# Nanobody replacements against a STAS/SEC14 domain protein

A tryptophan set in a helix is the most distinctive residue of this site, which spans helices and a short loop on a STAS/SEC14 domain-containing protein from Hyphomicrobiales. All structures and effects on binding described here come from computed predictions, not from experiments.

Target sequence: MTLVYVTRDENGVIKGVFAGRQEIAQEAIDDLAEEVQAFLHPQASVSFVSARQFKLHLLASGLIDAVDVWVAQKPREVQIAYEYSGIFVKDSPMILAGFAAMGFSGSQIDAFFEAASKI

Starting nanobody: EVQLLESGGGLVQPGGSLRLSCAASGRSLSIYAVGWFRQAPGKGREFVATIAISGLTTYYGDSVKGRFTISRDNSKNTAYLQMNSLRAEDTAVYYCAAALFWPEDPYNPDNYDYWGQGTQVTVSS

Predicted complex (target, then binder):
Amino acid sequence: MTLVYVTRDENGVIKGVFAGRQEIAQEAIDDLAEEVQAFLHPQASVSFVSARQFKLHLLASGLIDAVDVWVAQKPREVQIAYEYSGIFVKDSPMILAGFAAMGFSGSQIDAFFEAASKI
Amino acid sequence: EVQLLESGGGLVQPGGSLRLSCAASGRSLSIYAVGWFRQAPGKGREFVATIAISGLTTYYGDSVKGRFTISRDNSKNTAYLQMNSLRAEDTAVYYCAAALFWPEDPYNPDNYDYWGQGTQVTVSS
Repeated sequence: MTLVYVTRDENGVIKGVFAGRQEIAQEAIDDLAEEVQAFLHPQASVSFVSARQFKLHLLASGLIDAVDVWVAQKPREVQIAYEYSGIFVKDSPMILAGFAAMGFSGSQIDAFFEAASKI
Repeated sequence: EVQLLESGGGLVQPGGSLRLSCAASGRSLSIYAVGWFRQAPGKGREFVATIAISGLTTYYGDSVKGRFTISRDNSKNTAYLQMNSLRAEDTAVYYCAAALFWPEDPYNPDNYDYWGQGTQVTVSS
């Protein structure tokens, strides 16, 4: 067990990790603790994918038929955006609304884009 | 329109297990969220579990959490309710229900448009 010393923000989230005790960092914690490891190794967040990646991952996930039906019920502007955009941006209103209709949480949307980016 | 048929009900001893199936026909389940509800004599329909189209989002009623597991297999056009550690108070007619996409309040039976005829589960010593 190796100890590190941490600081936390007002919400209790780790904001600094130090190998030795500091005037501002008196709390010792195991360096293998999940919150310490998360601070030291933040995960990359994918913000967009190509239309090909997006639609191929919808197909692989078994969602493409549901999305096609959902899009067909939307205003023409949404239908055009779905059919003709070269990329899909995770935080766009269309993406957020479509995933909400499929029952996705924010973390599940993040995981979807991460997986799609590897296609 | 989708038609739903439940199966797998029966008589079981307390502590036992059953697996209910909800077979869909007429339309693919791939565009529907699926819910399980139950009704004991003289009571209204109680929410049991629901599963999103993707299978990634599930919710359970407090009385069944940790004991029941909802799942779906879109290739077989079927959803399932695995019921473990059954108790006398689980005795009811169990209904599967479907809603297009993800309903705004998935706990509310009024938000599901398609219903099976139900299968009886009886837990008795």

Numbering runs sequentially along each chain, not by an antibody scheme. At the start, binder I31 in CDR1 and I53 in CDR2 rest against target A66. Also in CDR2, S54 and L56 lie on target F104, the L56 backbone hydrogen-bonds to target Q108, and T57 bonds to Q108 and the target G103 backbone. In CDR3, F101 meets target V69, W70, Q73, A101 and M102, while W102 meets target A101 and G103.

Each step makes one replacement in the parent sequence, the best design so far, and is judged against it.

## Step 1

Q: What does F101→W do in the binder's CDR3?

A: It is predicted to be helpful, and W101 enters the parent sequence. Like phenylalanine, tryptophan lies against target V69, W70, A101 and M102, but it also reaches A66 and turns the Q73 contact into a hydrogen bond. Its larger ring, with an NH donor, probably suits a hydrophobic patch with a polar edge. Elsewhere, binder I31 gains target V69, binder I53 shifts from target A66 to M102, and binder S54 bonds to M102 backbone to backbone.

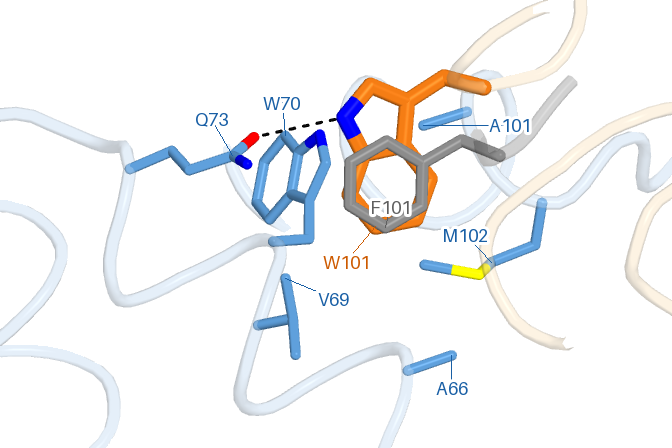
F101→W, with the old side chain gray, the new one orange, and target A66, V69, W70, Q73, A101 and M102 blue. Dashes in these pictures mark polar contacts in a single prediction; the text follows the consensus of the predictions, so the two can differ.

## Step 2

Q: How does S54→R in CDR2 fare?

A: The replacement is predicted to be very harmful. Serine sits against target F104 and shares a backbone hydrogen bond with M102. With arginine, no reliable complex emerges, perhaps because a long, charged side chain cannot fit where the chains run so close.

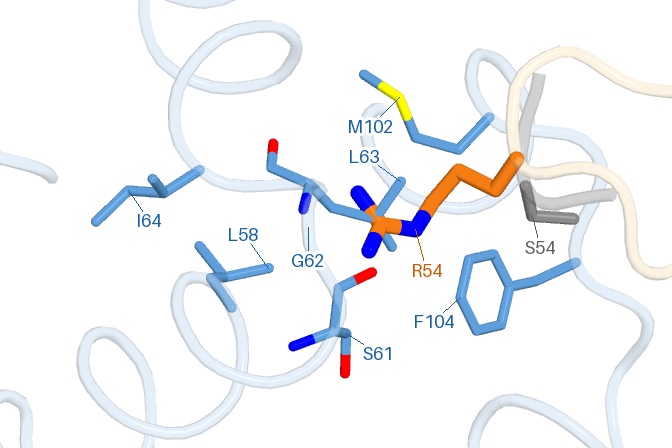
S54→R laid onto the parent's pose, with target residues including L63, M102 and F104.

## Step 3

Q: What follows from W101→V in CDR3?

A: Valine is predicted to be strongly harmful. Tryptophan spans the patch from target V69 and W70 to M102 and bonds to Q73, whereas the variant cannot be placed with confidence. Valine is hydrophobic too, but probably too short to cover what either aromatic ring covers.

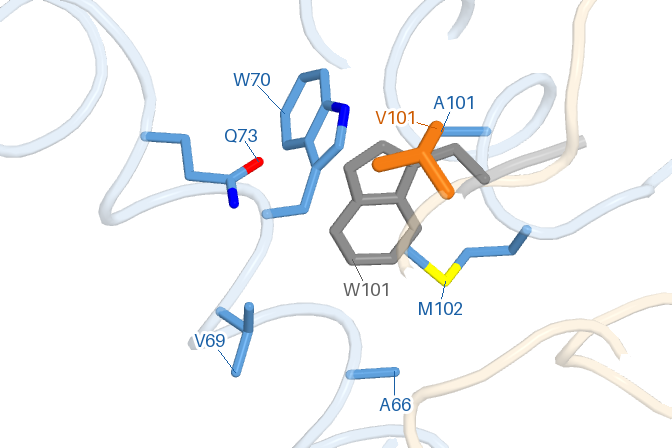
W101→V with target A66, V69, W70, Q73, A101 and M102.

## Step 4

Q: What is the effect of W102→L in CDR3?

A: It is predicted to be very harmful. Binder W102 lies over target A101 and G103, its backbone bonded to that of A101. Leucine leaves the binding mode uncertain. It could make the same backbone bond, so the loss probably lies in the side chain.

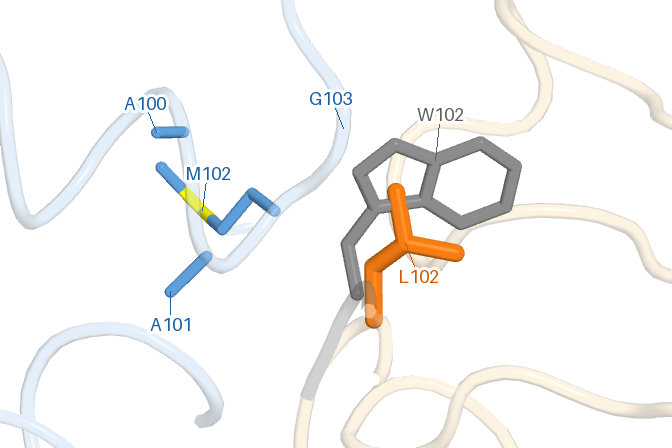
W102→L beside target A100, A101, M102 and G103.

## Step 5

Q: How does the binder respond to W102→V?

A: This is also predicted to be severely harmful. No dependable arrangement replaces the tryptophan's contacts with target A101 and G103. Such small target residues leave their backbone accessible, and a broad, flat ring may cover it better than a short, branched group.

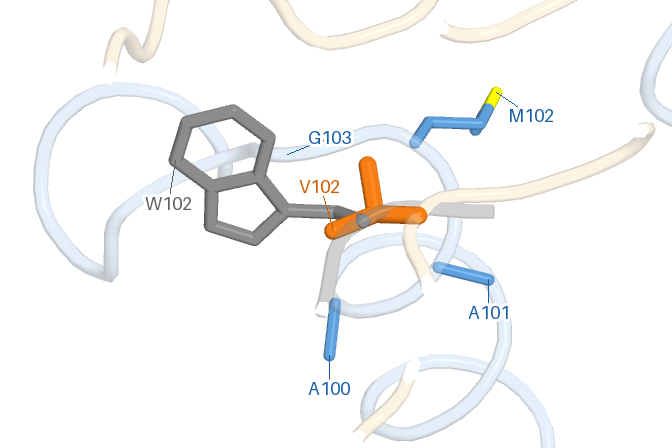
W102→V with target A100 through G103.

## Step 6

Q: What does I53→M do in CDR2?

A: Methionine is predicted to be harmful. It touches target M102 as isoleucine does, but neighbouring binder S54 loses its backbone bond to M102. The stiffer, branched isoleucine may help hold the loop in position for that bond.

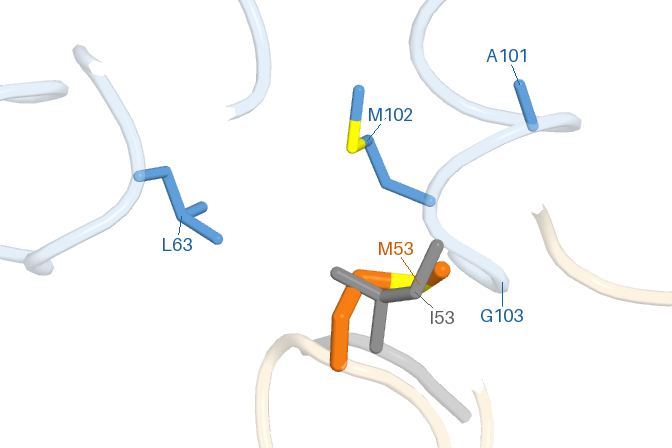
I53→M with target L63, A101, M102 and G103.

## Step 7

Q: What happens with L100→G in CDR3?

A: The change is predicted to be very harmful. Leucine only grazes target Q73, yet the glycine variant has no convincing fit. Contacts do not explain this; glycine may loosen the loop carrying binder W101 and W102.

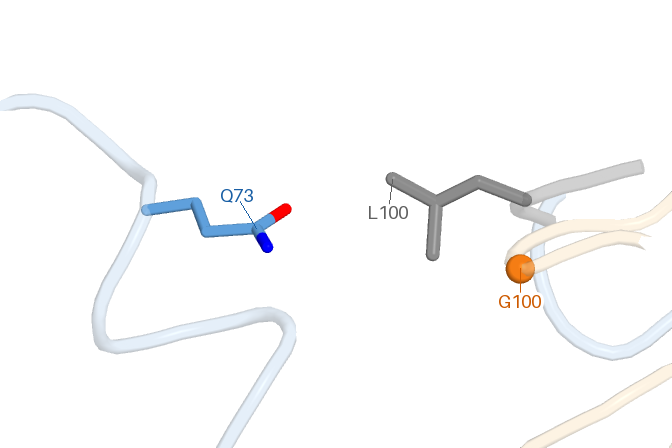
L100→G near target Q73.

## Step 8

Q: How does L56→V in CDR2 turn out?

A: It is predicted to be strongly harmful. Leucine leans on target F104 and Q108, and its backbone bonds to Q108. With valine the binder's placement is unresolved. Shorter reach, or branching next to the backbone, may disturb this arrangement.

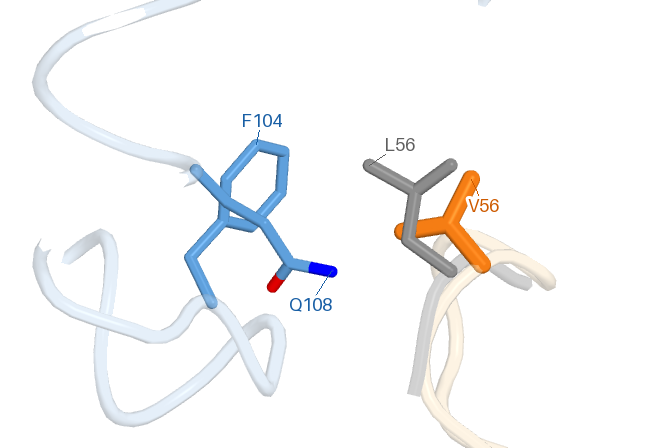
L56→V with target F104 and Q108.

## Step 9

Q: What comes of W102→F in CDR3?

A: Phenylalanine is predicted to be very harmful. Where tryptophan covers target A101 and G103, the smaller ring yields no trustworthy complex. Together with leucine and valine, this suggests that hydrophobic or aromatic character is not enough without tryptophan's size and shape.

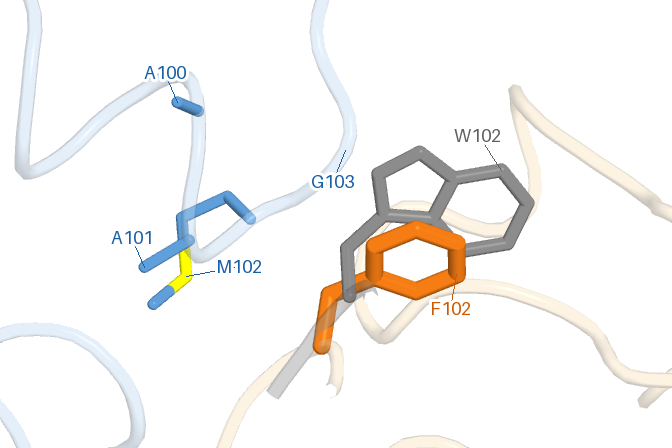
W102→F alongside target A100, A101, M102 and G103.

## Step 10

Q: How does A52→G affect CDR2's encounter with the target?

A: Removing this methyl group is predicted to be severely harmful. Alanine rests on target G103, and the glycine variant cannot be positioned reliably. Lost packing, added loop flexibility or both could be responsible.

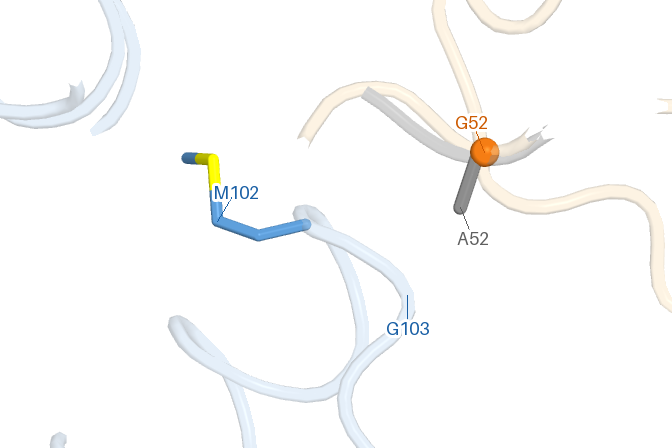
A52→G laid onto the parent's pose, with target M102 and G103.

## Step 11

Q: What does S30→I do in CDR1?

A: Isoleucine is predicted to be helpful, and I30 joins W101 in the parent sequence. Serine only brushes target A66, whereas isoleucine settles against D65. Its side chain cannot hydrogen-bond to aspartate, so the gain probably comes from covering more of the helix surface.

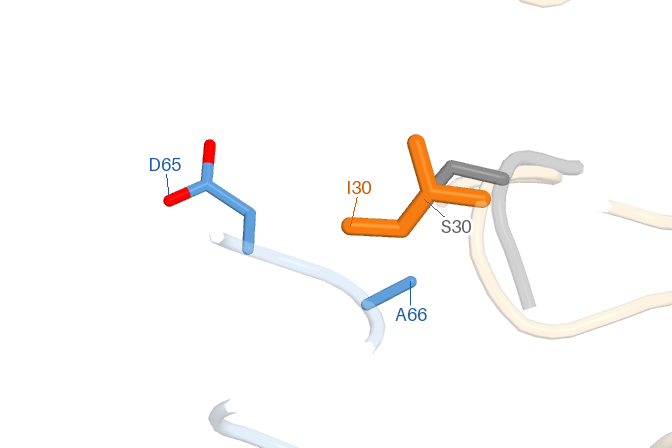
S30→I with target D65 and A66.

## Step 12

Q: With binder I30 in place, how does L56→V fare?

A: It is predicted to be harmful, though less so than in step 8. Valine barely reaches target Q108, giving up leucine's packing on F104 and backbone bond to Q108. Binder A52 also leaves target G103, and binder S54 loses its side-chain bond to the target M102 backbone, which it makes in this parent. The disturbance appears to spread along CDR2.

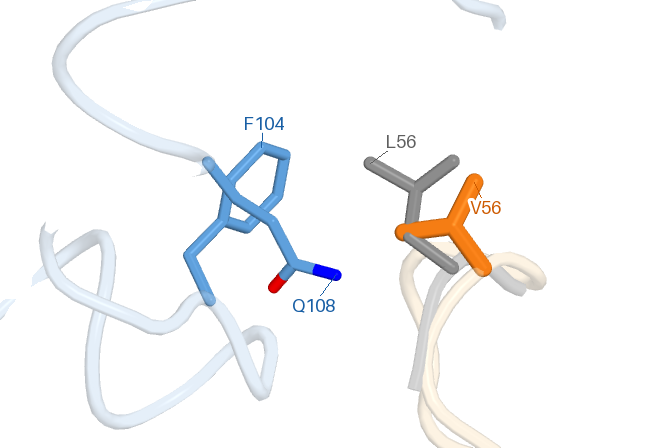
L56→V beside target F104 and Q108.

## Step 13

Q: What is the result of S54→G in CDR2?

A: Glycine is predicted to be harmful. Serine's hydrogen bonds to target M102 and packing on F104 give way to faint contact with L63 and M102. Binder W101 regains target A66, but binder A52 and W102 lose their packing on target G103 and A101 respectively, and binder L56 loses its bond to target Q108. A side chain here may help organize the loop.

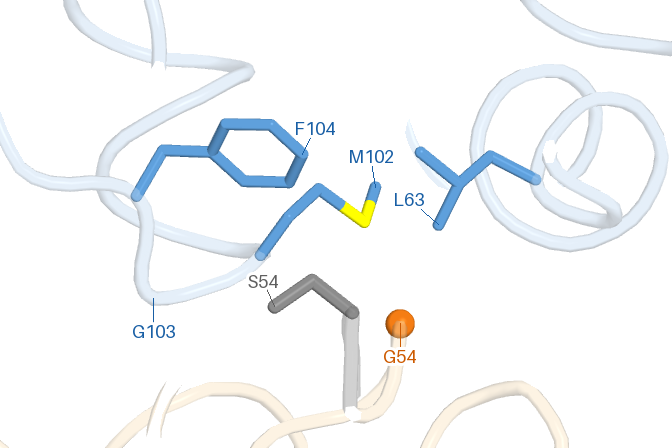
S54→G with target L63, M102, G103 and F104.

## Step 14

Q: What is the result of S54→N in CDR2?

A: This replacement is predicted to be helpful, so N54 is carried forward. Asparagine keeps the backbone bond to target M102 and the contact with F104. Its side chain lies against M102 and bonds to the G103 backbone, where serine's bonded to that of M102. Binder I53 gains a backbone bond to M102 too. These gains seem to outweigh the losses: binder A52 leaves target G103, and binder L56 loses target F104 and its bond to Q108.

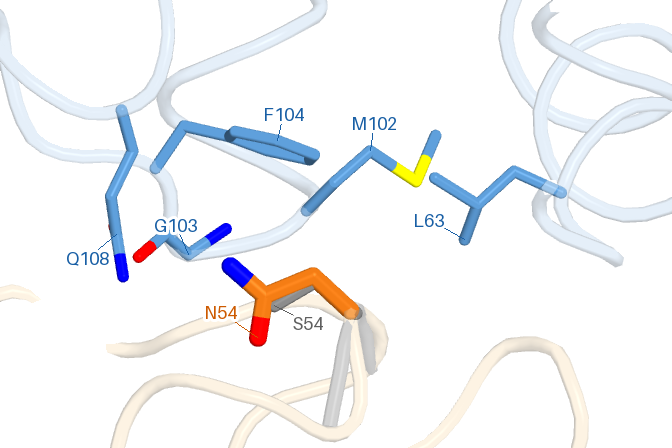
S54→N with target L63, M102, G103, F104 and Q108.

## Step 15

Q: How does T57→H in CDR2 play out?

A: Histidine is predicted to be very harmful. Threonine hydrogen-bonds to target Q108 and the G103 backbone, while the variant has no well-defined placement. Histidine can form hydrogen bonds, but its ring probably cannot reproduce the geometry of a compact hydroxyl.

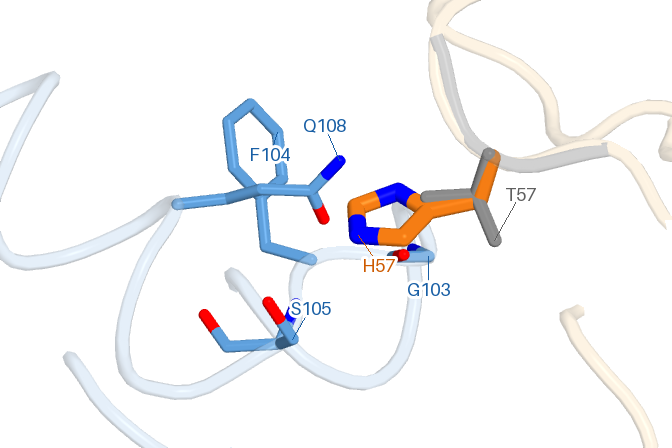
T57→H laid onto the parent's pose, with target G103, F104, S105 and Q108.

## Step 16

Q: What does N54→R do in CDR2?

A: It is predicted to be strongly harmful. Asparagine fits against target M102, G103 and F104, but arginine again gives no credible complex. The position seems to need a small polar side chain, with glycine offering too little and arginine too much bulk or charge.

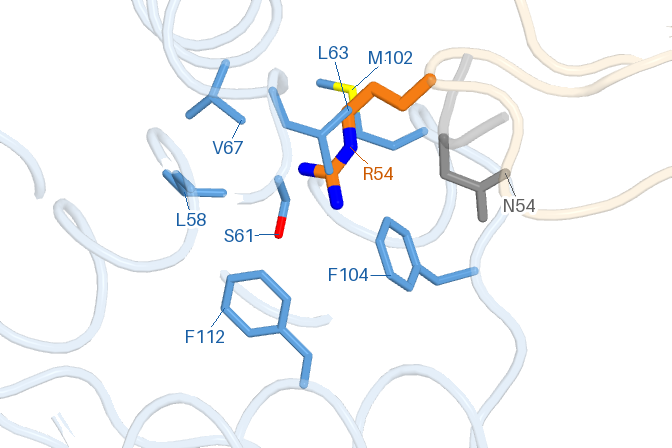
N54→R laid onto the parent's pose, with target residues including L63, V67, M102 and F104.

## The resulting design

The best design carries S30→I/S54→N/F101→W. It is predicted to be far better than the start, with a confidently modelled interface.

Final sequence: EVQLLESGGGLVQPGGSLRLSCAASGRSLIIYAVGWFRQAPGKGREFVATIAINGLTTYYGDSVKGRFTISRDNSKNTAYLQMNSLRAEDTAVYYCAAALWWPEDPYNPDNYDYWGQGTQVTVSS

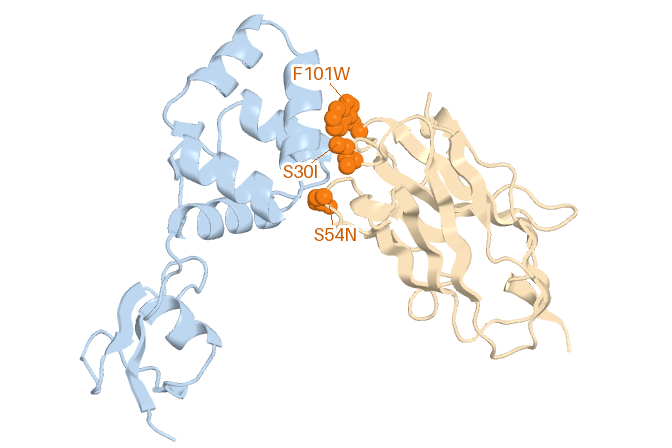
The whole final complex, with the target pale blue, the binder pale orange and the side chains that differ from the start as orange spheres.

## What this target wants from a binder

The predictions favor adjacent tryptophans in CDR3. Binder W101 covers target V69, W70, A101 and M102 while bonding to Q73, and binder W102 lies over target A101 and G103.

In CDR2 they favor close pairing with the target backbone at M102 and G103. That means a branched hydrophobic I53, a small polar residue at 54, preferably asparagine, and a compact hydroxyl at T57, which also reaches target Q108. In CDR1, isoleucines at 30 and 31 cover the target helix at D65, A66 and V69, although 31 is never varied.

The predictions disfavor smaller side chains at binder 101 and 102, methionine at 53, arginine or glycine at 54, valine at 56, histidine at 57, and glycine at 52 or 100. Binder A52, L56 and L100 are not among the main final contacts, but they may support the loops that make them.